Nanobody variants against a STAS domain-containing protein from Aliivibrio

Target sequence: MPVMDLCEAKADEIQFNGALDRETVPNIWNKLTKWKPNTTQVKVDLAHVNRIDSAGLVLLLHLIEHAKSKNCHIMLTFVPNQLITLIELSNVESLFADHLNNAKVE

Starting nanobody, numbered sequentially along the chain: QVQLQESGGGLVQAGGSLRLSCAASGTIIRIPLGGWYRQAPGKEREFVATISSSGFPYYADSVKGRFTISRDNAKNTVYLQMNSLKPEDTAVYYCAVLTDSGILERYWGQGTQVTVSS

This is the structural model for those sequences.
């Protein structure tokens, strides 16, 4: 299978699969700029992400902003420890704070 | 191990421009993330901009369209071009970088004062 299934974006859910890194982010972001939510809240499922770097971190910030411009709130679910570490070390906890509240129920 | 040298701050009139530089030196293999933060008197430090190793930037709403973050990987340097400056931009600006040698480590600069006069 080609890598085109790294991101499955539905109107009410986005699922990432595999890597969110400098190699995959450009194609994923190009796809996501065309995504349009139809709800006021969308879950982003990270359960199948096996690698994330600083490009992936910045992608998620842009996704949160893109959804907000469409009156849609992103909630990250199944957040890998690697992403938590990146958020903390990058001093961007406040940018993610309202997007992780429901991670506990997952 | 890693030292950050910030430069480019100073006094400028409203509407003016400044370019901040943050040169990293020492034992550096990679810098996956660079960023700028600022702290005005009596306020908490706030995020300004960040840029990934591939050059993918993200900006705070308050500076979007006026500030541009960039990097030169060959020089291990992160830049902040600040245009259309406002008195509200007056702050100490801090560079931060994340280095990766197999272990992620965070480093901060000492800060550089930016003062925008009306």
């Amino acid at each position: 299978m080609p890598v085109m299934d790294l991101c499955e974006a539905k109107a009410d859910e986005i699922q990432f699969n595999g890597a969110l890194d400098r190699e995959t982010v450009p194609n994923i972001w190009n796809k996501l700029t065309k995504w349009k939510p139809n709800t006021t809240q969308v879950k982003v499922d990270l359960a199948h992400v096996n690698r994330i770097d600083s490009a992936g971190l910045v992608l998620l910030l842009h996704l949160i902003e893109h959804a907000k411009s469409k009156n849609c709130h992103i909630m990250l679910t199944f957040v890998p420890n690697q992403l938590i570490t990146l958020i903390e070390l990058s001093n961007v906890e406040s940018l993610f704070a309202d997007h992780l509240n429901n991670a506990k129920v997952e | 191990q890693v030292q950050l040298q910030e430069s480019g701050g100073g006094l400028v009139q409203a509407g003016g421009s400044l370019r901040l530089s943050c040169a990293a030196s020492g034992t550096i293999i990679r810098i996956p993330l660079g960023g700028w933060y600022r702290q005005a008197p009596g306020k908490e430090r706030e995020f300004v901009a960040t840029i990934s190793s591939s050059g993918f930037p993200y900006y705070a709403d308050s500076v979007k369209g006026r500030f541009t973050i960039s990097r030169d990987n060959a020089k291990n340097t992160v830049y902040l071009q600040m245009n259309s400056l406002k008195p509200e931009d007056t702050a100490v600006y801090y560079c931060a970088v994340l280095t990766d040698s197999g272990i992620l480590e965070r480093y901060w600069g000492q800060g550089t004062q930016v003062t925008v006069s009306s």

All structures and binding effects described here are computed predictions, not measurements.

Round 1. The swap is histidine in place of Tyr58, a binder CDR2 residue that rests against the target's helical Leu61, His62, Glu65 and Leu95. Predicted affinity falls sharply, and the starting design remains the parent. No reliable binding mode emerges. Histidine's smaller, more polar ring may cover the leucines poorly.

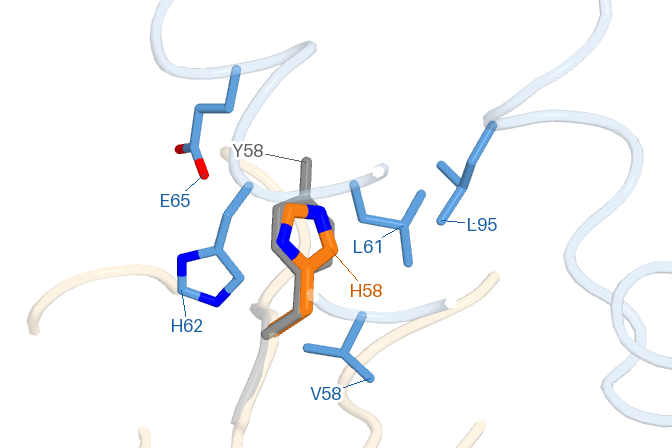
Histidine (orange) in place of Tyr58 (gray), with target residues including Leu61, His62, Glu65 and Leu95 in blue. The close-ups each come from a single predicted structure, whose polar contacts are dashed; the description keeps to bonds found in a majority of the models.

Round 2. Leucine goes in place of the binder's Ser54, which only grazes target Arg22 and Ala55 from CDR2. Predicted affinity decreases. The leucine lies against target Arg22 and Pro26, and binder Asp61 gains a salt bridge to target Lys68. These added contacts do not explain the loss.

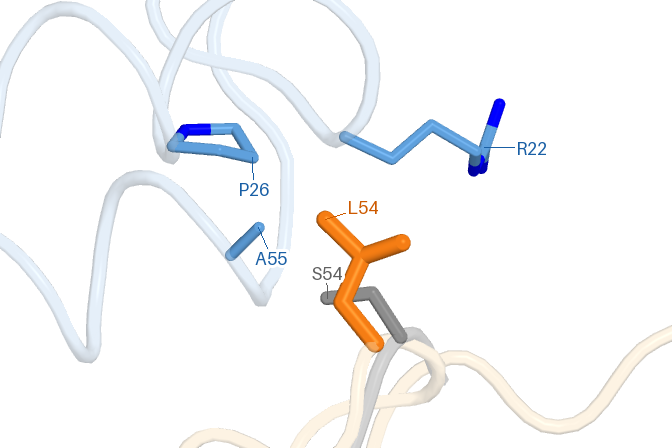
Leucine in place of binder Ser54, near target Arg22, Pro26 and Ala55.

Round 3. Tryptophan is tried in place of Tyr58, the binder ring that contacts target Leu61, His62, Glu65 and Leu95. The result is a large decrease in predicted affinity. The complex cannot be modelled with confidence, perhaps because the double ring is too bulky for the site.

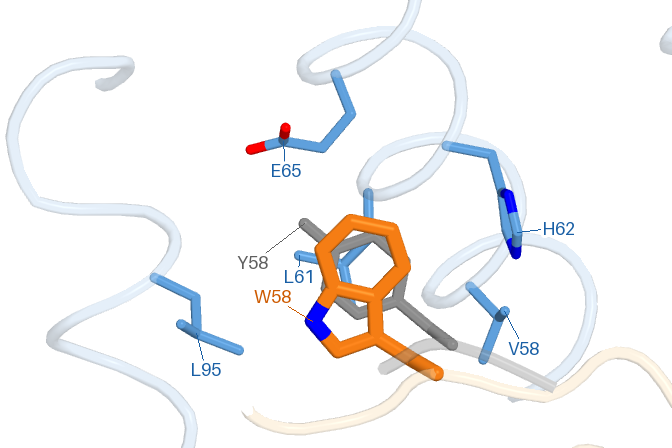
Tryptophan in place of Tyr58, near target Leu61, His62, Glu65 and Leu95.

Round 4. Lysine in place of binder Tyr58 puts a positive charge where the ring meets target Glu65 and its neighbors. Predicted affinity falls steeply, with no dependable structure. Any attraction to the glutamate apparently cannot make up for a flat, hydrophobic face.

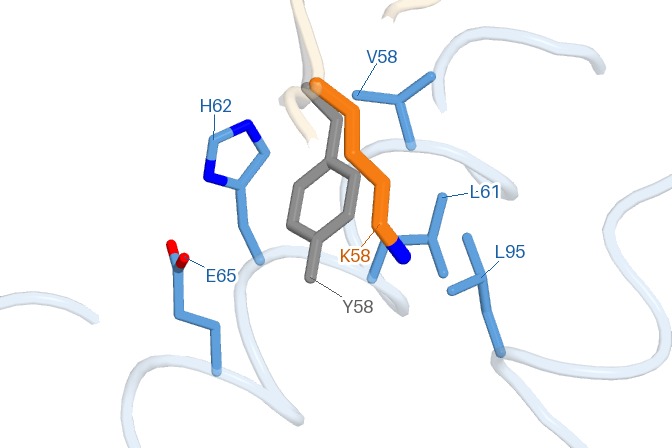
Lysine in place of Tyr58, overlaid on the parent's pose beside target Leu61, His62 and Glu65.

Round 5. Phenylalanine in place of Tyr58 removes the hydroxyl from the binder side chain touching target Leu61, His62, Glu65 and Leu95. Predicted affinity rises, and this variant becomes the parent. The ring keeps Leu61, His62 and Glu65 but no longer reaches Leu95. The hydroxyl may have been costly to bury near that leucine.

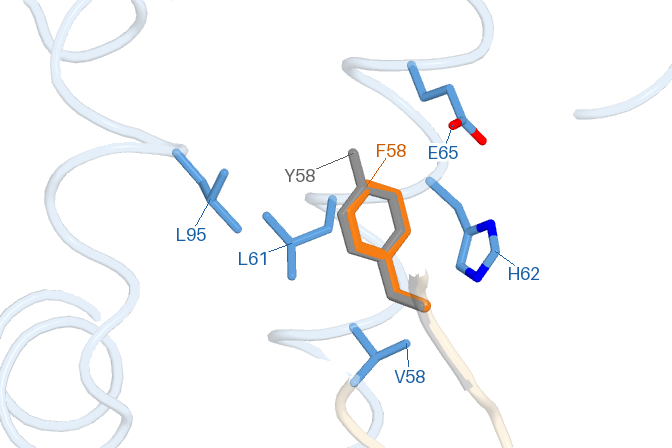
Phenylalanine in place of Tyr58, near target Leu61, His62, Glu65 and Leu95.

Round 6. The swap is arginine in place of Phe56, a binder CDR2 residue seated among the target's helical Val25, Trp29, Val58, Leu59 and His62. A large fall in predicted affinity follows, and the binder's placement becomes uncertain. This mostly nonpolar pocket probably offers little to compensate a buried charge.

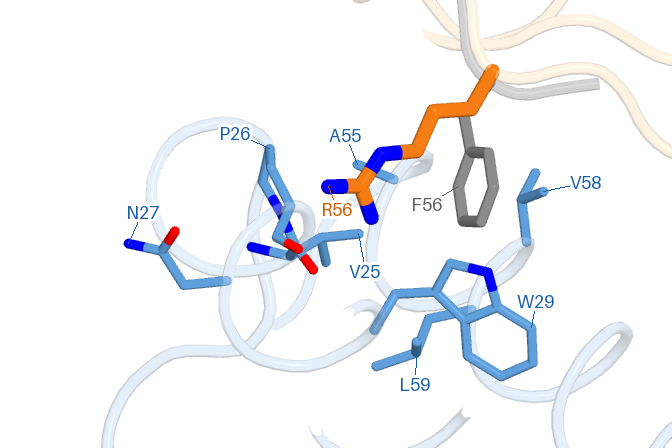
Arginine in place of Phe56, overlaid on the parent's pose near target Val25, Trp29, Val58 and Leu59.

Round 7. Leucine goes in place of binder Phe58, which lies against target Leu61, His62 and Glu65. Predicted affinity decreases greatly. No trustworthy complex is obtained, suggesting that a branched hydrophobic side chain cannot stand in for the flat ring.

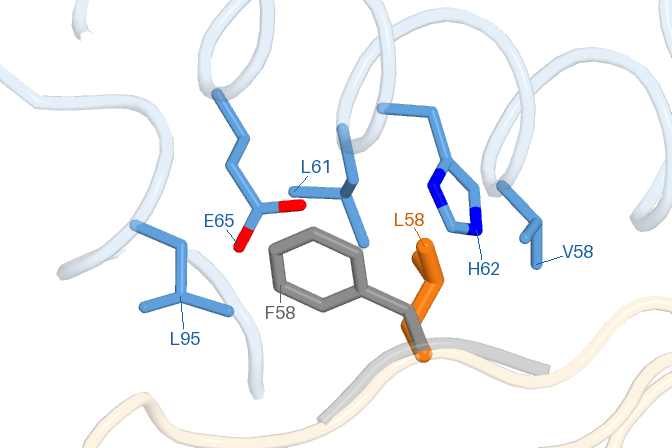
Leucine in place of Phe58, overlaid on the parent's pose near target Leu61, His62 and Glu65.

Round 8. Asparagine is tried in place of the binder's Ser52, a CDR2 residue tucked against target Ser54 and Ala55. Predicted affinity falls sharply. The asparagine only brushes these residues and target Val58, while binder Phe56 loses target Val25 and Trp29. The larger side chain probably holds the loop away from its seat.

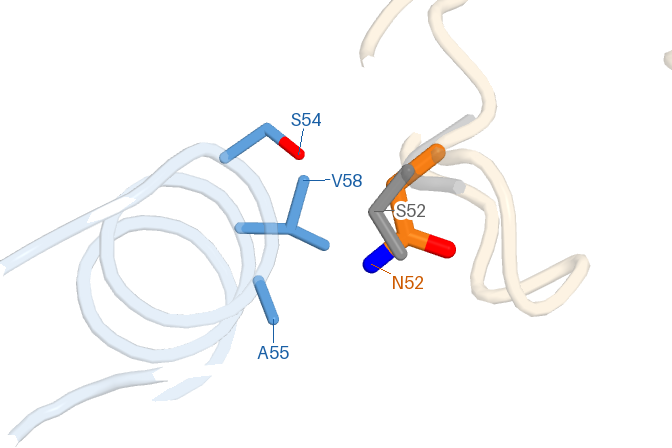
Asparagine in place of Ser52, near target Ser54, Ala55 and Val58.

Round 9. Tyrosine in place of binder Phe56 adds a hydroxyl to the ring surrounded by target Val25, Trp29, Val58, Leu59 and His62. The decrease in predicted affinity is large, and no binding mode is convincing. The pocket seems to lack either room or a hydrogen-bond partner for even this small polar group.

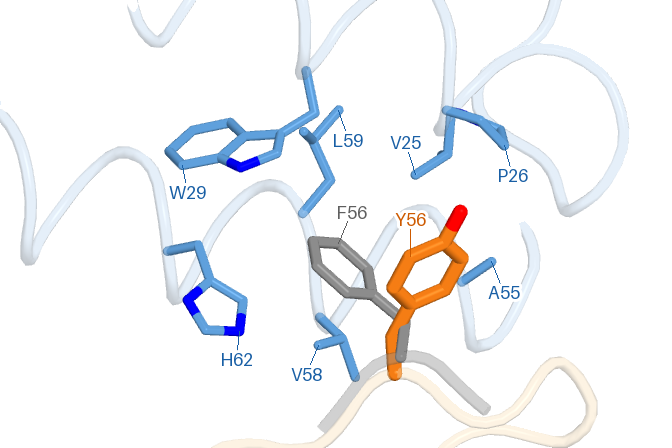
Tyrosine in place of Phe56, near target Val25, Trp29, Val58, Leu59 and His62.

Round 10. The swap is tyrosine in place of Ser53, a binder CDR2 residue that hydrogen-bonds to Arg22 in a target loop. Predicted affinity is essentially unchanged, and the parent is kept. A backbone hydrogen bond to target Ser54 replaces the bond to Arg22. The position appears to tolerate bulk without profiting from it.

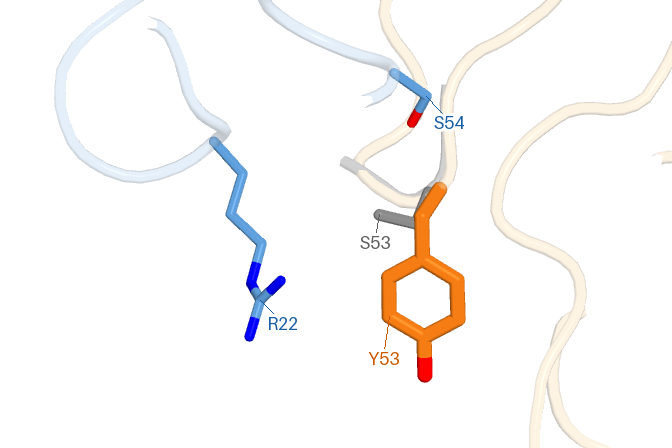
Tyrosine in place of Ser53, near target Arg22 and Ser54.

Round 11. Methionine in place of binder Phe58 offers a flexible chain where the ring meets target Leu61, His62 and Glu65. Predicted affinity falls a long way, and the modelled complex is unreliable. As with leucine, hydrophobicity without the ring's shape seems insufficient.

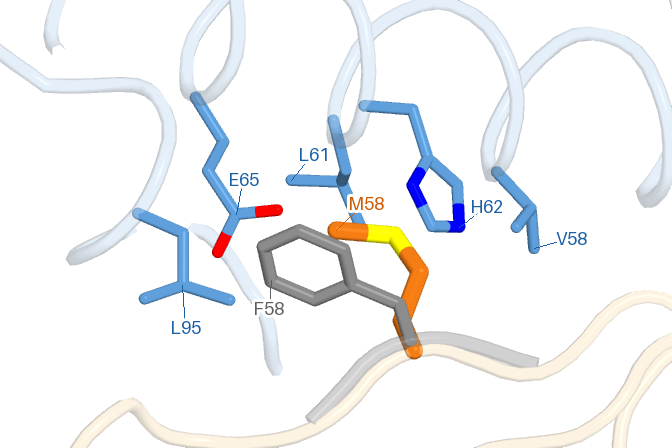
Methionine in place of Phe58, overlaid on the parent's pose near target Leu61, His62 and Glu65.

Round 12. Lysine goes in place of Phe56, the binder residue filling the pocket of target Val25, Trp29, Val58, Leu59 and His62. Predicted affinity decreases steeply. The lysine touches Val58 and His62 but misses Val25, Trp29 and Leu59. Together with arginine and tyrosine, it suggests that the pocket disfavors polar tips.

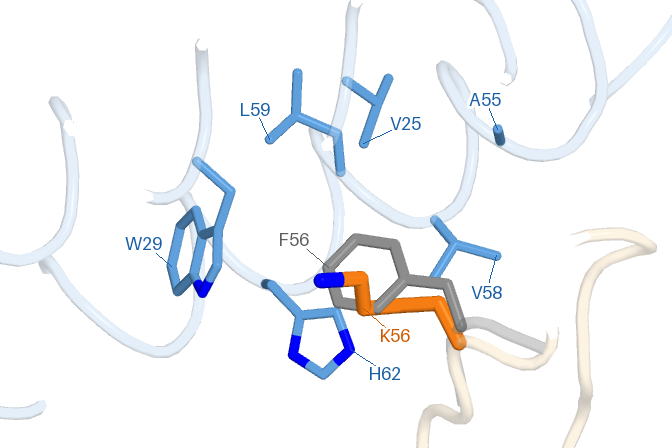
Lysine in place of Phe56, near target Val25, Trp29, Val58, Leu59 and His62.

Round 13. Aspartate is tried in place of binder Phe58, whose ring contacts target Leu61, His62 and Glu65. There is a large fall in predicted affinity, with no credible placement of the binder. Loss of the ring, the likely problem with lysine, leucine and methionine, may be compounded here by repulsion from Glu65.

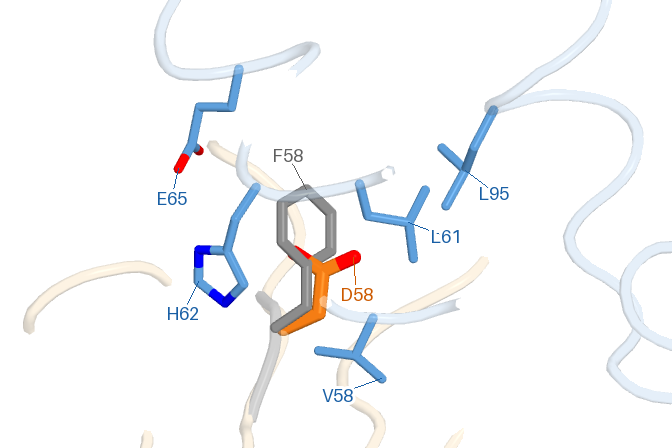
Aspartate in place of Phe58, overlaid on the parent's pose near target Leu61, His62 and Glu65.

Round 14. The swap is glutamine in place of Leu33, a binder CDR1 residue nestled against target Ser54 and Ser90. Predicted affinity falls sharply. Glutamine hydrogen-bonds to Ser90, but the binder shifts. Its Tyr37 and Arg106 stop packing against target Asn91, and Arg106 loses its hydrogen bond to the backbone of target Glu88. Leucine's fit probably helps hold these contacts in register.

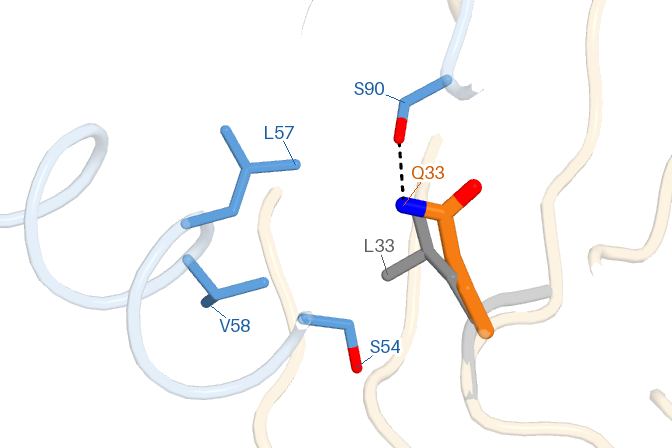
Glutamine in place of Leu33, near target Ser54, Leu57, Val58 and Ser90.

Round 15. Leucine goes in place of Pro57, a binder CDR2 residue whose backbone hydrogen-bonds to target His62. Predicted affinity decreases. That bond survives, but neighboring Phe56 trades target Trp29 and His62 for Pro26 and Ala55, and binder Arg106 no longer packs against target Asn91. Proline's rigidity may serve to aim Phe56 into its pocket.

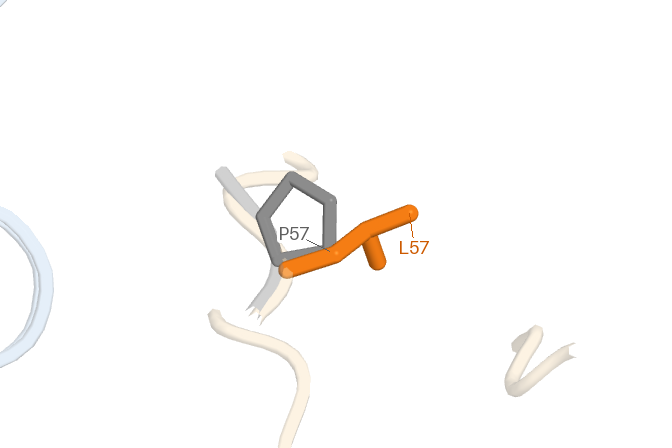
Leucine in place of Pro57, with no target residue near enough to be drawn.

Round 16. Aspartate is tried in place of binder Ser53, which hydrogen-bonds to target Arg22. Predicted affinity increases, and the swap is kept. The aspartate forms a salt bridge with Arg22. Since tyrosine made little difference here, the gain probably comes from the complementary charge.

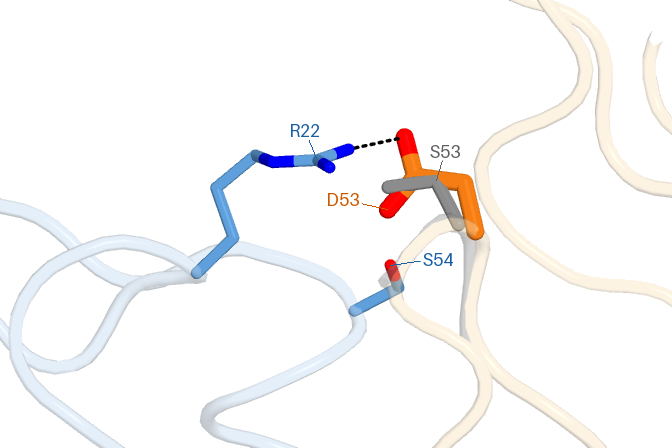
Aspartate in place of Ser53, near target Arg22 and Ser54.

The best design carries phenylalanine in place of Tyr58 and aspartate in place of Ser53. Its interface is modelled with confidence, and its predicted affinity is far above that of the starting nanobody.

Final sequence: QVQLQESGGGLVQAGGSLRLSCAASGTIIRIPLGGWYRQAPGKEREFVATISDSGFPFYADSVKGRFTISRDNAKNTVYLQMNSLKPEDTAVYYCAVLTDSGILERYWGQGTQVTVSS

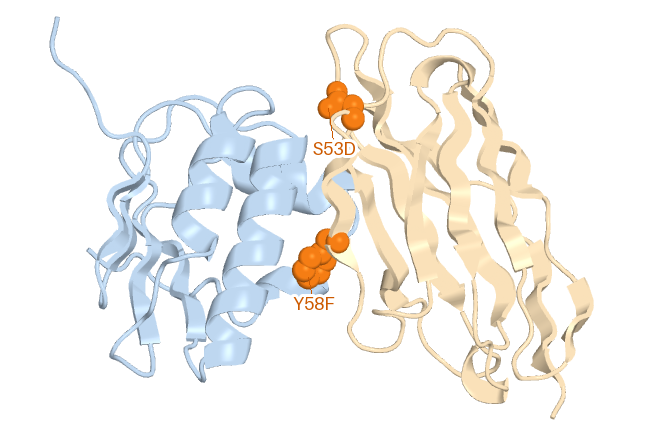
The final complex, with the target in pale blue, the binder in pale orange and the changed side chains as orange spheres.

The predictions favor a binder that anchors CDR2 on the target's helices with phenylalanines. Phe56 fills the pocket around target Val25, Trp29, Val58 and Leu59, while Phe58 covers target Leu61, His62 and Glu65. An acidic residue at binder position 53 suits target Arg22. In support, the predictions favor small serines at 52 and 54, a rigid proline at 57 and a nonpolar leucine at 33. The binder's Tyr37, Phe47, Leu98, Leu104, Arg106 and Trp108 contact the target between Glu88 and Leu95, and its Lys64 pairs with target Glu65, although none of these was varied.

The changes to avoid, by these predictions, are a charge or hydroxyl at 56, a polar, oversized or nonaromatic side chain at 58, extra bulk at 52 or 54, and trading the packing of Leu33 for a hydrogen bond.